Variants of an antibody Fv against a YCII-related domain-containing protein

The starting design was an antibody Fv modelled against a YCII-related domain-containing protein from Actinomycetes, where it lay across two helical segments, a loop and a neighbouring strand. All structures and binding outcomes described here were computational predictions, and none was measured.

Target sequence: MASFIFIYRAGPDPIPPSRLAENREAWRAWNVALHEDYGIRTAHGKLVTSDGVTESDGQVRGASMVEFDSMEAALEVARRSPNLAFGGTVEVLQEY

Starting design: VH: QVQLVQSGAEVKKPGASVKVSCKAFGYTFTRRGIHWVRQAPGQGLEWVGWIRPRDGKTNYAQKFQGRVTMTRDTSISTAYMELSRLRSDDTAVYYCARDFTFAHALDIWGQGTMVTVSS VL: DIQMTQSPSSVSASVGDRVTIACRASESIDEYVNWYQQRPGKAPQLLIYAANLLQSGVPSRFSGSGSGTDFTLTINSLQPEDFATYYCQQFARGIGTFGGGTKLEIK

Predicted starting complex, target first:
Amino acid sequence: MASFIFIYRAGPDPIPPSRLAENREAWRAWNVALHEDYGIRTAHGKLVTSDGVTESDGQVRGASMVEFDSMEAALEVARRSPNLAFGGTVEVLQEY
Amino acid sequence: QVQLVQSGAEVKKPGASVKVSCKAFGYTFTRRGIHWVRQAPGQGLEWVGWIRPRDGKTNYAQKFQGRVTMTRDTSISTAYMELSRLRSDDTAVYYCARDFTFAHALDIWGQGTMVTVSS
Amino acid sequence: DIQMTQSPSSVSASVGDRVTIACRASESIDEYVNWYQQRPGKAPQLLIYAANLLQSGVPSRFSGSGSGTDFTLTINSLQPEDFATYYCQQFARGIGTFGGGTKLEIK
Repeated sequence: MASFIFIYRAGPDPIPPSRLAENREAWRAWNVALHEDYGIRTAHGKLVTSDGVTESDGQVRGASMVEFDSMEAALEVARRSPNLAFGGTVEVLQEY
Repeated sequence: QVQLVQSGAEVKKPGASVKVSCKAFGYTFTRRGIHWVRQAPGQGLEWVGWIRPRDGKTNYAQKFQGRVTMTRDTSISTAYMELSRLRSDDTAVYYCARDFTFAHALDIWGQGTMVTVSS
Repeated sequence: DIQMTQSPSSVSASVGDRVTIACRASESIDEYVNWYQQRPGKAPQLLIYAANLLQSGVPSRFSGSGSGTDFTLTINSLQPEDFATYYCQQFARGIGTFGGGTKLEIK
């Protein structure tokens, strides 16, 4: 049993307006399936460096904290993410 | 070893209440839901309800609304199910089961607690 | 509550046979259906989650498929230990339900 973070990043293309409702319902179902406890959606952000603070590029659209028996199990579930179906990516990070 | 250990068998009269305990071992109790499922003799599985141990949120099957209360004590990693106003058709084995992270699949089951309601 | 209708209620089969069990949801639950095996006198055990993902330690002769409202569990090359009762389950809207069960018996 290990803890993982799913990092959801946007794809290159915006979601077409005609698919926005479908996207919202897919994410609702996904959040229920992932136990709802530790998912966040992000909107605006800042990047902090030694040189100062700038705007985030906004590529990260959210994250989920989840538990699985192995990286392999986590990857099988991550492949189901609606973020992939709408052109994005899911980065799967295991807790050290 | 991950396991759920339930309290022992109970014999009750109609109209009484029963409280079954479910102690969790081998994982972080607050990170997984606990479901209660019963099975009357010779019958199928019947979902009773669910509790989220982190904050105590519960959902119950419509059939049990108003008669069941699920609670937990996070300091001893224990969930409880209390069923009131018992009747003979509440006679069943009551299982607790751990919610897996995805799809609310029930990956670890307790050994079951037989509750017999008879006069 | 979402109803889960399981069929058949029982099936007779021989070792080596291929068996398919069906489950239908009263409304769409996407792929969020789970399958359990229960041997007599034992607690249920998880076989398949999210329609087609095999639980750790479950033999590959078990498989699942489906999406939306119609789901199947398939057992290829039935073994003696597979004679048990099988249940589907969903939790799509925060309330769980099980199918009525399918008893798999030796022919």

Residues were numbered sequentially along each chain. In CDR-H3, heavy-chain F102 nestled among target W30, A33, L34 and V77, while heavy-chain A103 and H104 hydrogen-bonded to the backbone of target A33 and V32, respectively. Heavy-chain R31 and R32 formed salt bridges with target E67, as heavy-chain R52 did with target D37. The light chain met target A29 and A33 through Y32, and target E76 and R80 mainly through CDR-L2. Each candidate was made from and compared with the reference, meaning the best design up to that point.

Heavy-chain R32H replaced a CDR-H1 arginine that had been paired with target E67. Predicted affinity was about the same, and the starting design remained the reference. The histidine hydrogen-bonded to E67, and heavy-chain R52 gained a hydrogen bond to the backbone of target H35. These bonds may have made up for the lost salt bridge.

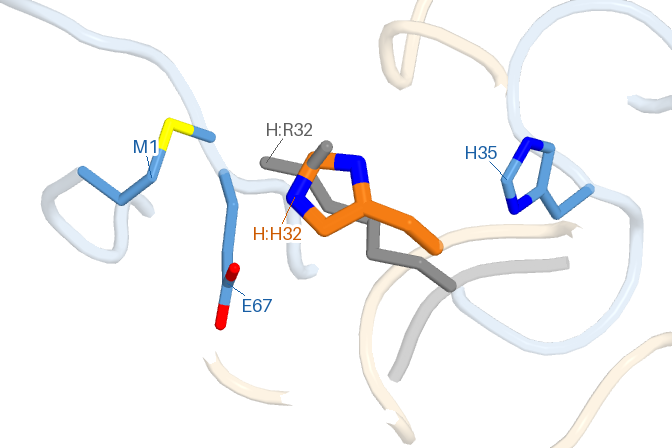
Heavy-chain R32H near target M1, H35 and E67, with the old side chain in gray, the new one in orange and target residues in blue. Here and below, any dashes link polar atoms that lie close in one sampled model; the text goes by what most predictions agree on, which may be fewer bonds.

In CDR-H2, heavy-chain R54K altered a residue that rested against target Y38. The candidate performed much like the reference in silico and was not kept. The lysine only grazed target D37, which suggested that the arginine's contact with Y38 contributed little.

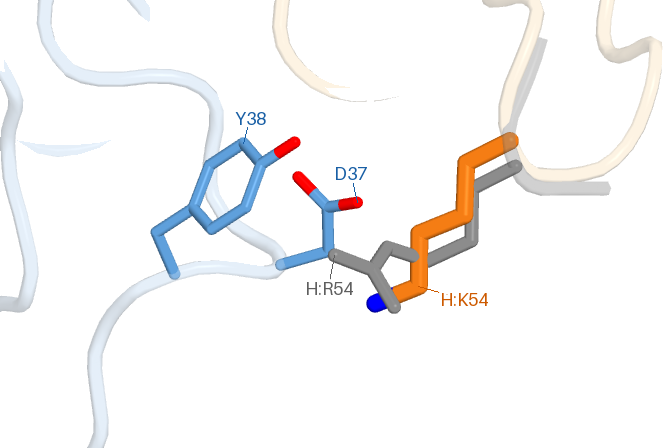
Heavy-chain R54K with target D37 and Y38.

Light-chain L53Y put an aromatic ring in place of a CDR-L2 leucine lying against target E76 and R80. The edit was predicted to weaken binding and was dropped. The tyrosine could not be placed reliably, so no contacts explained the result, although the ring may have been too bulky for this spot on the helix.

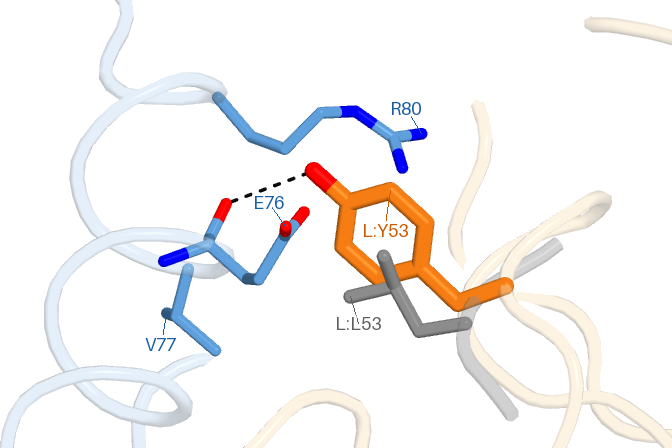
Light-chain L53Y with target E76, V77 and R80.

Heavy-chain F100G removed a CDR-H3 side chain that leaned on target F68. This candidate outperformed the reference in silico and took its place. The glycine backbone hydrogen-bonded to target H35, while contacts were lost between heavy-chain T101 and target V66 and between light-chain L53 and target E76. Glycine permits backbone conformations that other residues disfavor, and letting the loop settle against H35 may have been worth more than the aromatic contact.

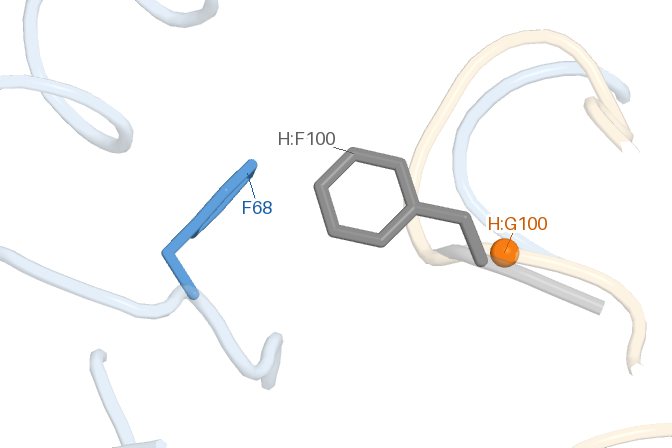
Heavy-chain F100G with target F68.

Heavy-chain F102W enlarged the ring that, in the new reference, was surrounded by target W30, A33, L34, V77 and R80. Predicted affinity was far lower, and the phenylalanine was retained. The modelled position of the tryptophan was uncertain, leaving a poor fit of the larger ring as only a possible explanation.

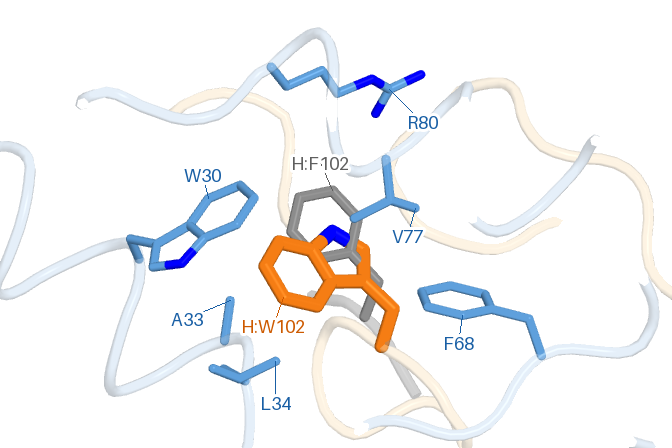
Heavy-chain F102W with target W30, A33, L34, F68, V77 and R80.

Heavy-chain R31K exchanged one basic residue for another in CDR-H1, where the arginine lay along target E67 and formed a salt bridge with it. Predicted binding hardly changed, and the reference stood. Lysine reproduced both interactions, so either long, positively charged side chain appeared adequate.

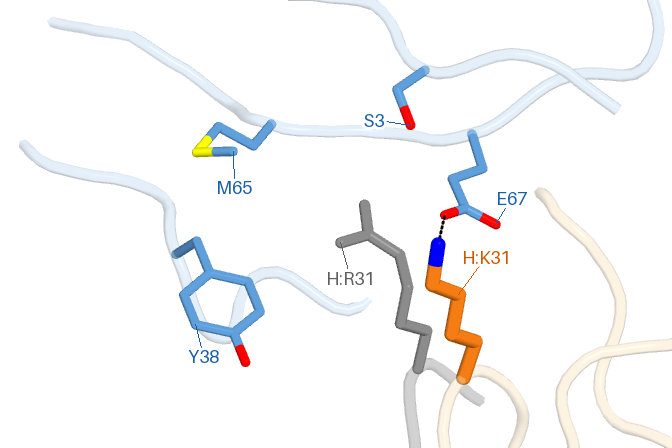
Heavy-chain R31K with target S3, Y38, M65 and E67.

Heavy-chain F102E substituted an acid for the phenylalanine contacting target W30, A33, L34, V77 and R80. The candidate underperformed in silico by a wide margin and was set aside. No dependable placement emerged for the glutamate. Burying a charge among mostly nonpolar residues is generally costly, and nearby R80 apparently could not compensate for that or for the missing ring.

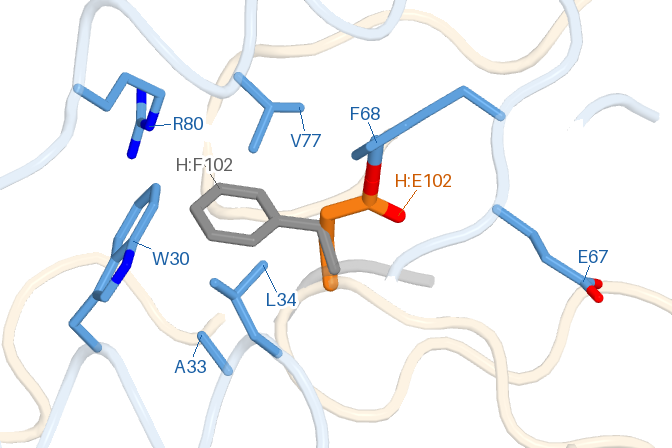
Heavy-chain F102E with target W30, A33, L34, E67, F68, V77 and R80.

In CDR-L1, light-chain D30Y replaced an aspartate that sat close to another negative charge, target E25. The edit was predicted to strengthen binding greatly and joined heavy-chain F100G in the reference. The tyrosine lay along target E25, A26 and A29, and light-chain Y32 gained a contact with target W30. Relief of charge repulsion and coverage of the small alanine side chains by a flat ring probably both helped, though this edit could not separate the two effects.

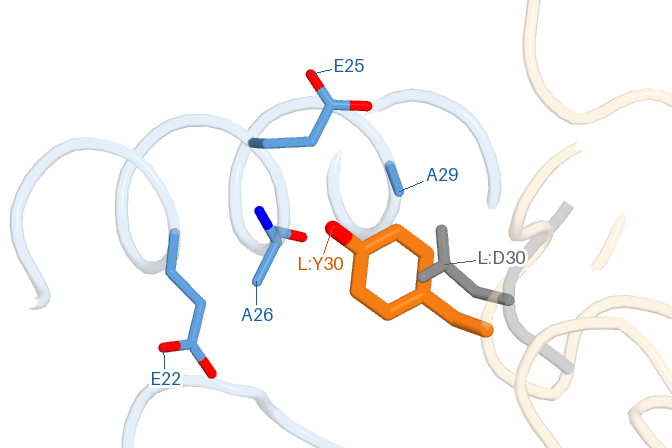
Light-chain D30Y with target E22, E25, A26 and A29.

Light-chain E31Q neutralized a glutamate that had formed a salt bridge with target R80 in the starting design but only brushed it in the reference. Predicted affinity stayed about level, and the edit was not adopted. The glutamine was just as loosely engaged with R80, and heavy-chain T101 lost its hydrogen bond to the backbone of target E67. Neither that bond nor the negative charge seemed essential.

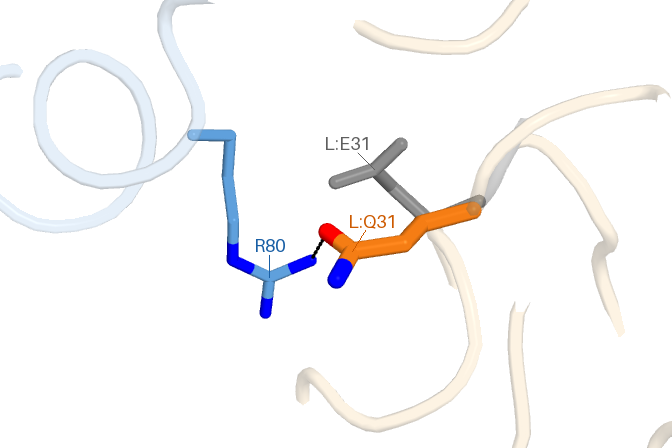
Light-chain E31Q with target R80.

Light-chain Y32V shortened a CDR-L1 residue that covered target A29, W30 and A33. Predicted affinity was much lower, so the tyrosine stayed. Valine gave up those contacts and made only a glancing one with target R80, while light-chain R93 no longer rested on target R28. The small, branched side chain was probably unable to span the helix face as the ring had.

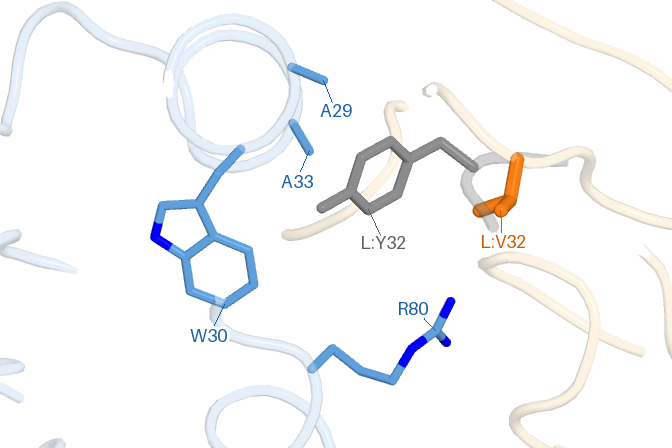
Light-chain Y32V with target A29, W30, A33 and R80.

Heavy-chain D99A trimmed a CDR-H3 aspartate that both touched and hydrogen-bonded to target H35. Predicted affinity was higher, and the candidate became the reference. The alanine scarcely reached H35, but light-chain F91 gained a contact with target V32. Target R28 lost its hydrogen bond to the light-chain A92 backbone and was no longer close to the similarly charged light-chain R93. The aspartate may have cost more to desolvate than its hydrogen bond returned, or the benefit may have come from the light-chain rearrangement.

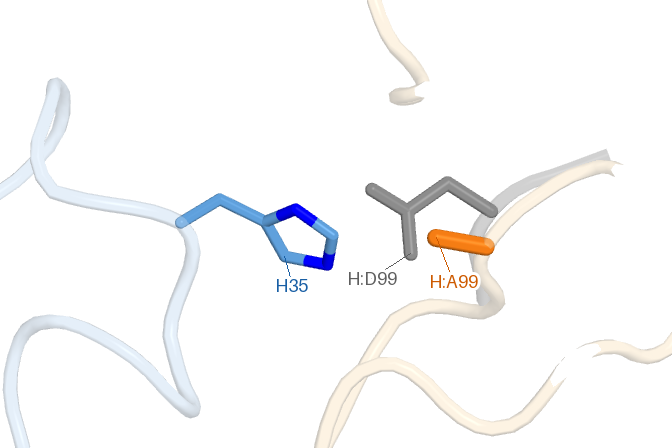
Heavy-chain D99A with target H35.

Light-chain L53I swapped the leucine, which was again in contact with target E76 and R80, for its isomer. The candidate roughly matched the reference in silico and was not carried forward. Isoleucine preserved both contacts. Together with the tyrosine result, this suggested a site suited to a medium-sized aliphatic side chain, with little preference about branching.

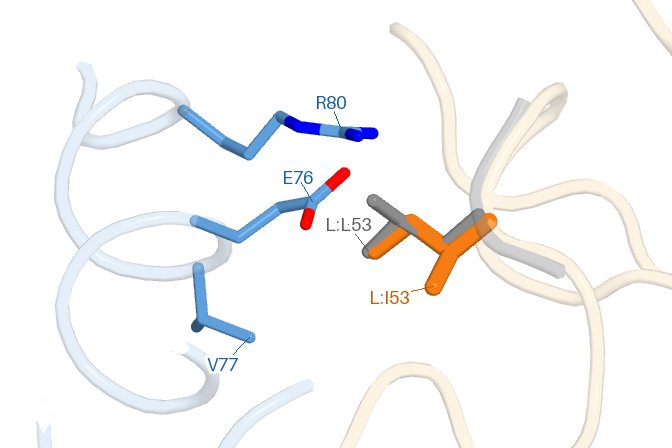
Light-chain L53I with target E76, V77 and R80.

Heavy-chain F102Q placed a neutral, polar side chain where the phenylalanine met target W30, A33, L34, V77 and R80. Binding was predicted to weaken sharply, and the reference was unchanged. Of those partners, glutamine kept only V77. Since it fared poorly without a charge, loss of the hydrophobic ring probably accounted for much of the glutamate result as well.

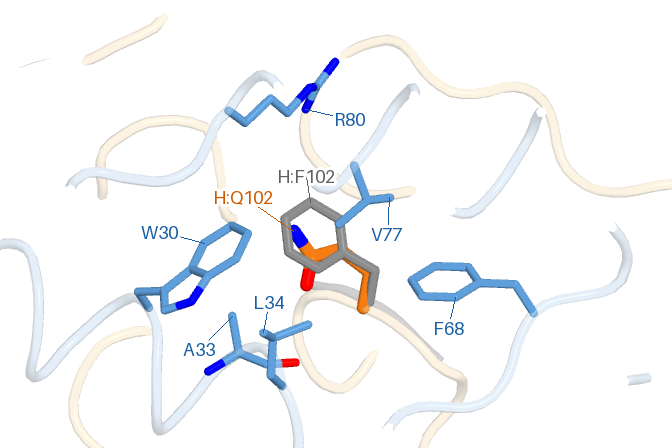
Heavy-chain F102Q with target W30, A33, L34, F68, V77 and R80.

In CDR-L3, light-chain G94L added a side chain to a position in marginal contact with target V32. There was no appreciable change in predicted affinity, and the glycine was kept. The leucine did settle against V32, but this extra contact may have been too exposed to matter, or offset by reduced backbone freedom.

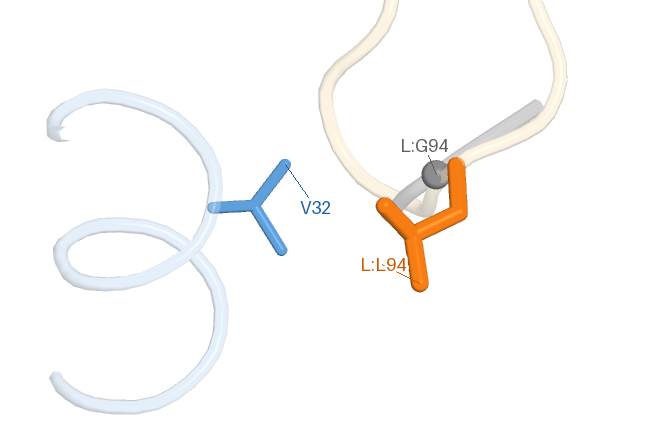
Light-chain G94L with target V32.

Heavy-chain F102W was tried again, now in a reference that had acquired light-chain D30Y and heavy-chain D99A, with the phenylalanine still touching target W30, A33, L34, V77 and R80. It underperformed in silico, by less than in the earlier comparison, and was not kept. The tryptophan contacted W30, A33, L34 and V77 but not R80, which instead gained a contact with light-chain E31. The site thus seemed able to admit the larger ring while fitting phenylalanine better.

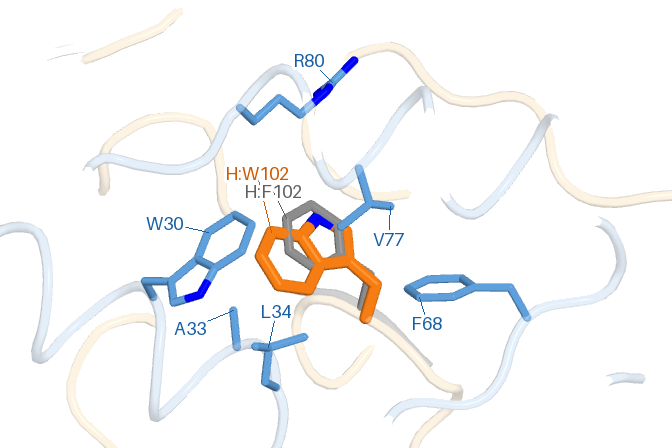
Heavy-chain F102W with target W30, A33, L34, F68, V77 and R80.

The best design overall combined heavy-chain D99A/F100G with light-chain D30Y. Its predicted affinity was far higher than that of the starting design, and its interface was modelled with confidence.

Final design: VH: QVQLVQSGAEVKKPGASVKVSCKAFGYTFTRRGIHWVRQAPGQGLEWVGWIRPRDGKTNYAQKFQGRVTMTRDTSISTAYMELSRLRSDDTAVYYCARAGTFAHALDIWGQGTMVTVSS VL: DIQMTQSPSSVSASVGDRVTIACRASESIYEYVNWYQQRPGKAPQLLIYAANLLQSGVPSRFSGSGSGTDFTLTINSLQPEDFATYYCQQFARGIGTFGGGTKLEIK

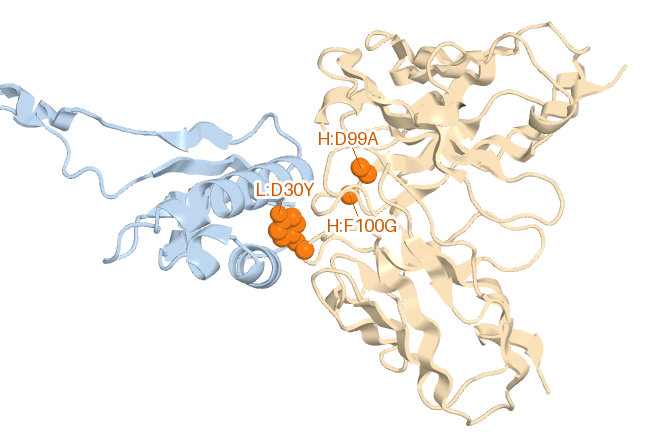
The whole final complex, with the target in pale blue, the binder in pale orange and the side chains that differ from the start as orange spheres.

Taken together, the predictions favored aromatic coverage of the target's nonpolar helical surface. The interface depended most clearly on phenylalanine at heavy-chain 102, among target W30, A33, L34, V77 and R80, and on tyrosines at light-chain 30 and 32, which between them covered target A26, A29, W30 and A33. Near target H35, small uncharged residues were preferred, with alanine at heavy-chain 99 and glycine at heavy-chain 100, alongside CDR-H3 hydrogen bonds to target V32, A33 and H35. Leucine or isoleucine suited light-chain 53, beside target E76 and R80. Basic heavy-chain residues faced the acidic target E36, D37 and E67, with arginine and lysine serving about equally at heavy-chain 31 and 54. The predictions argued against a polar, acidic or larger residue at heavy-chain 102, a short side chain at light-chain 32, a bulky ring at light-chain 53 or heavy-chain 100, and an acid at heavy-chain 99 or at light-chain 30, next to target E25.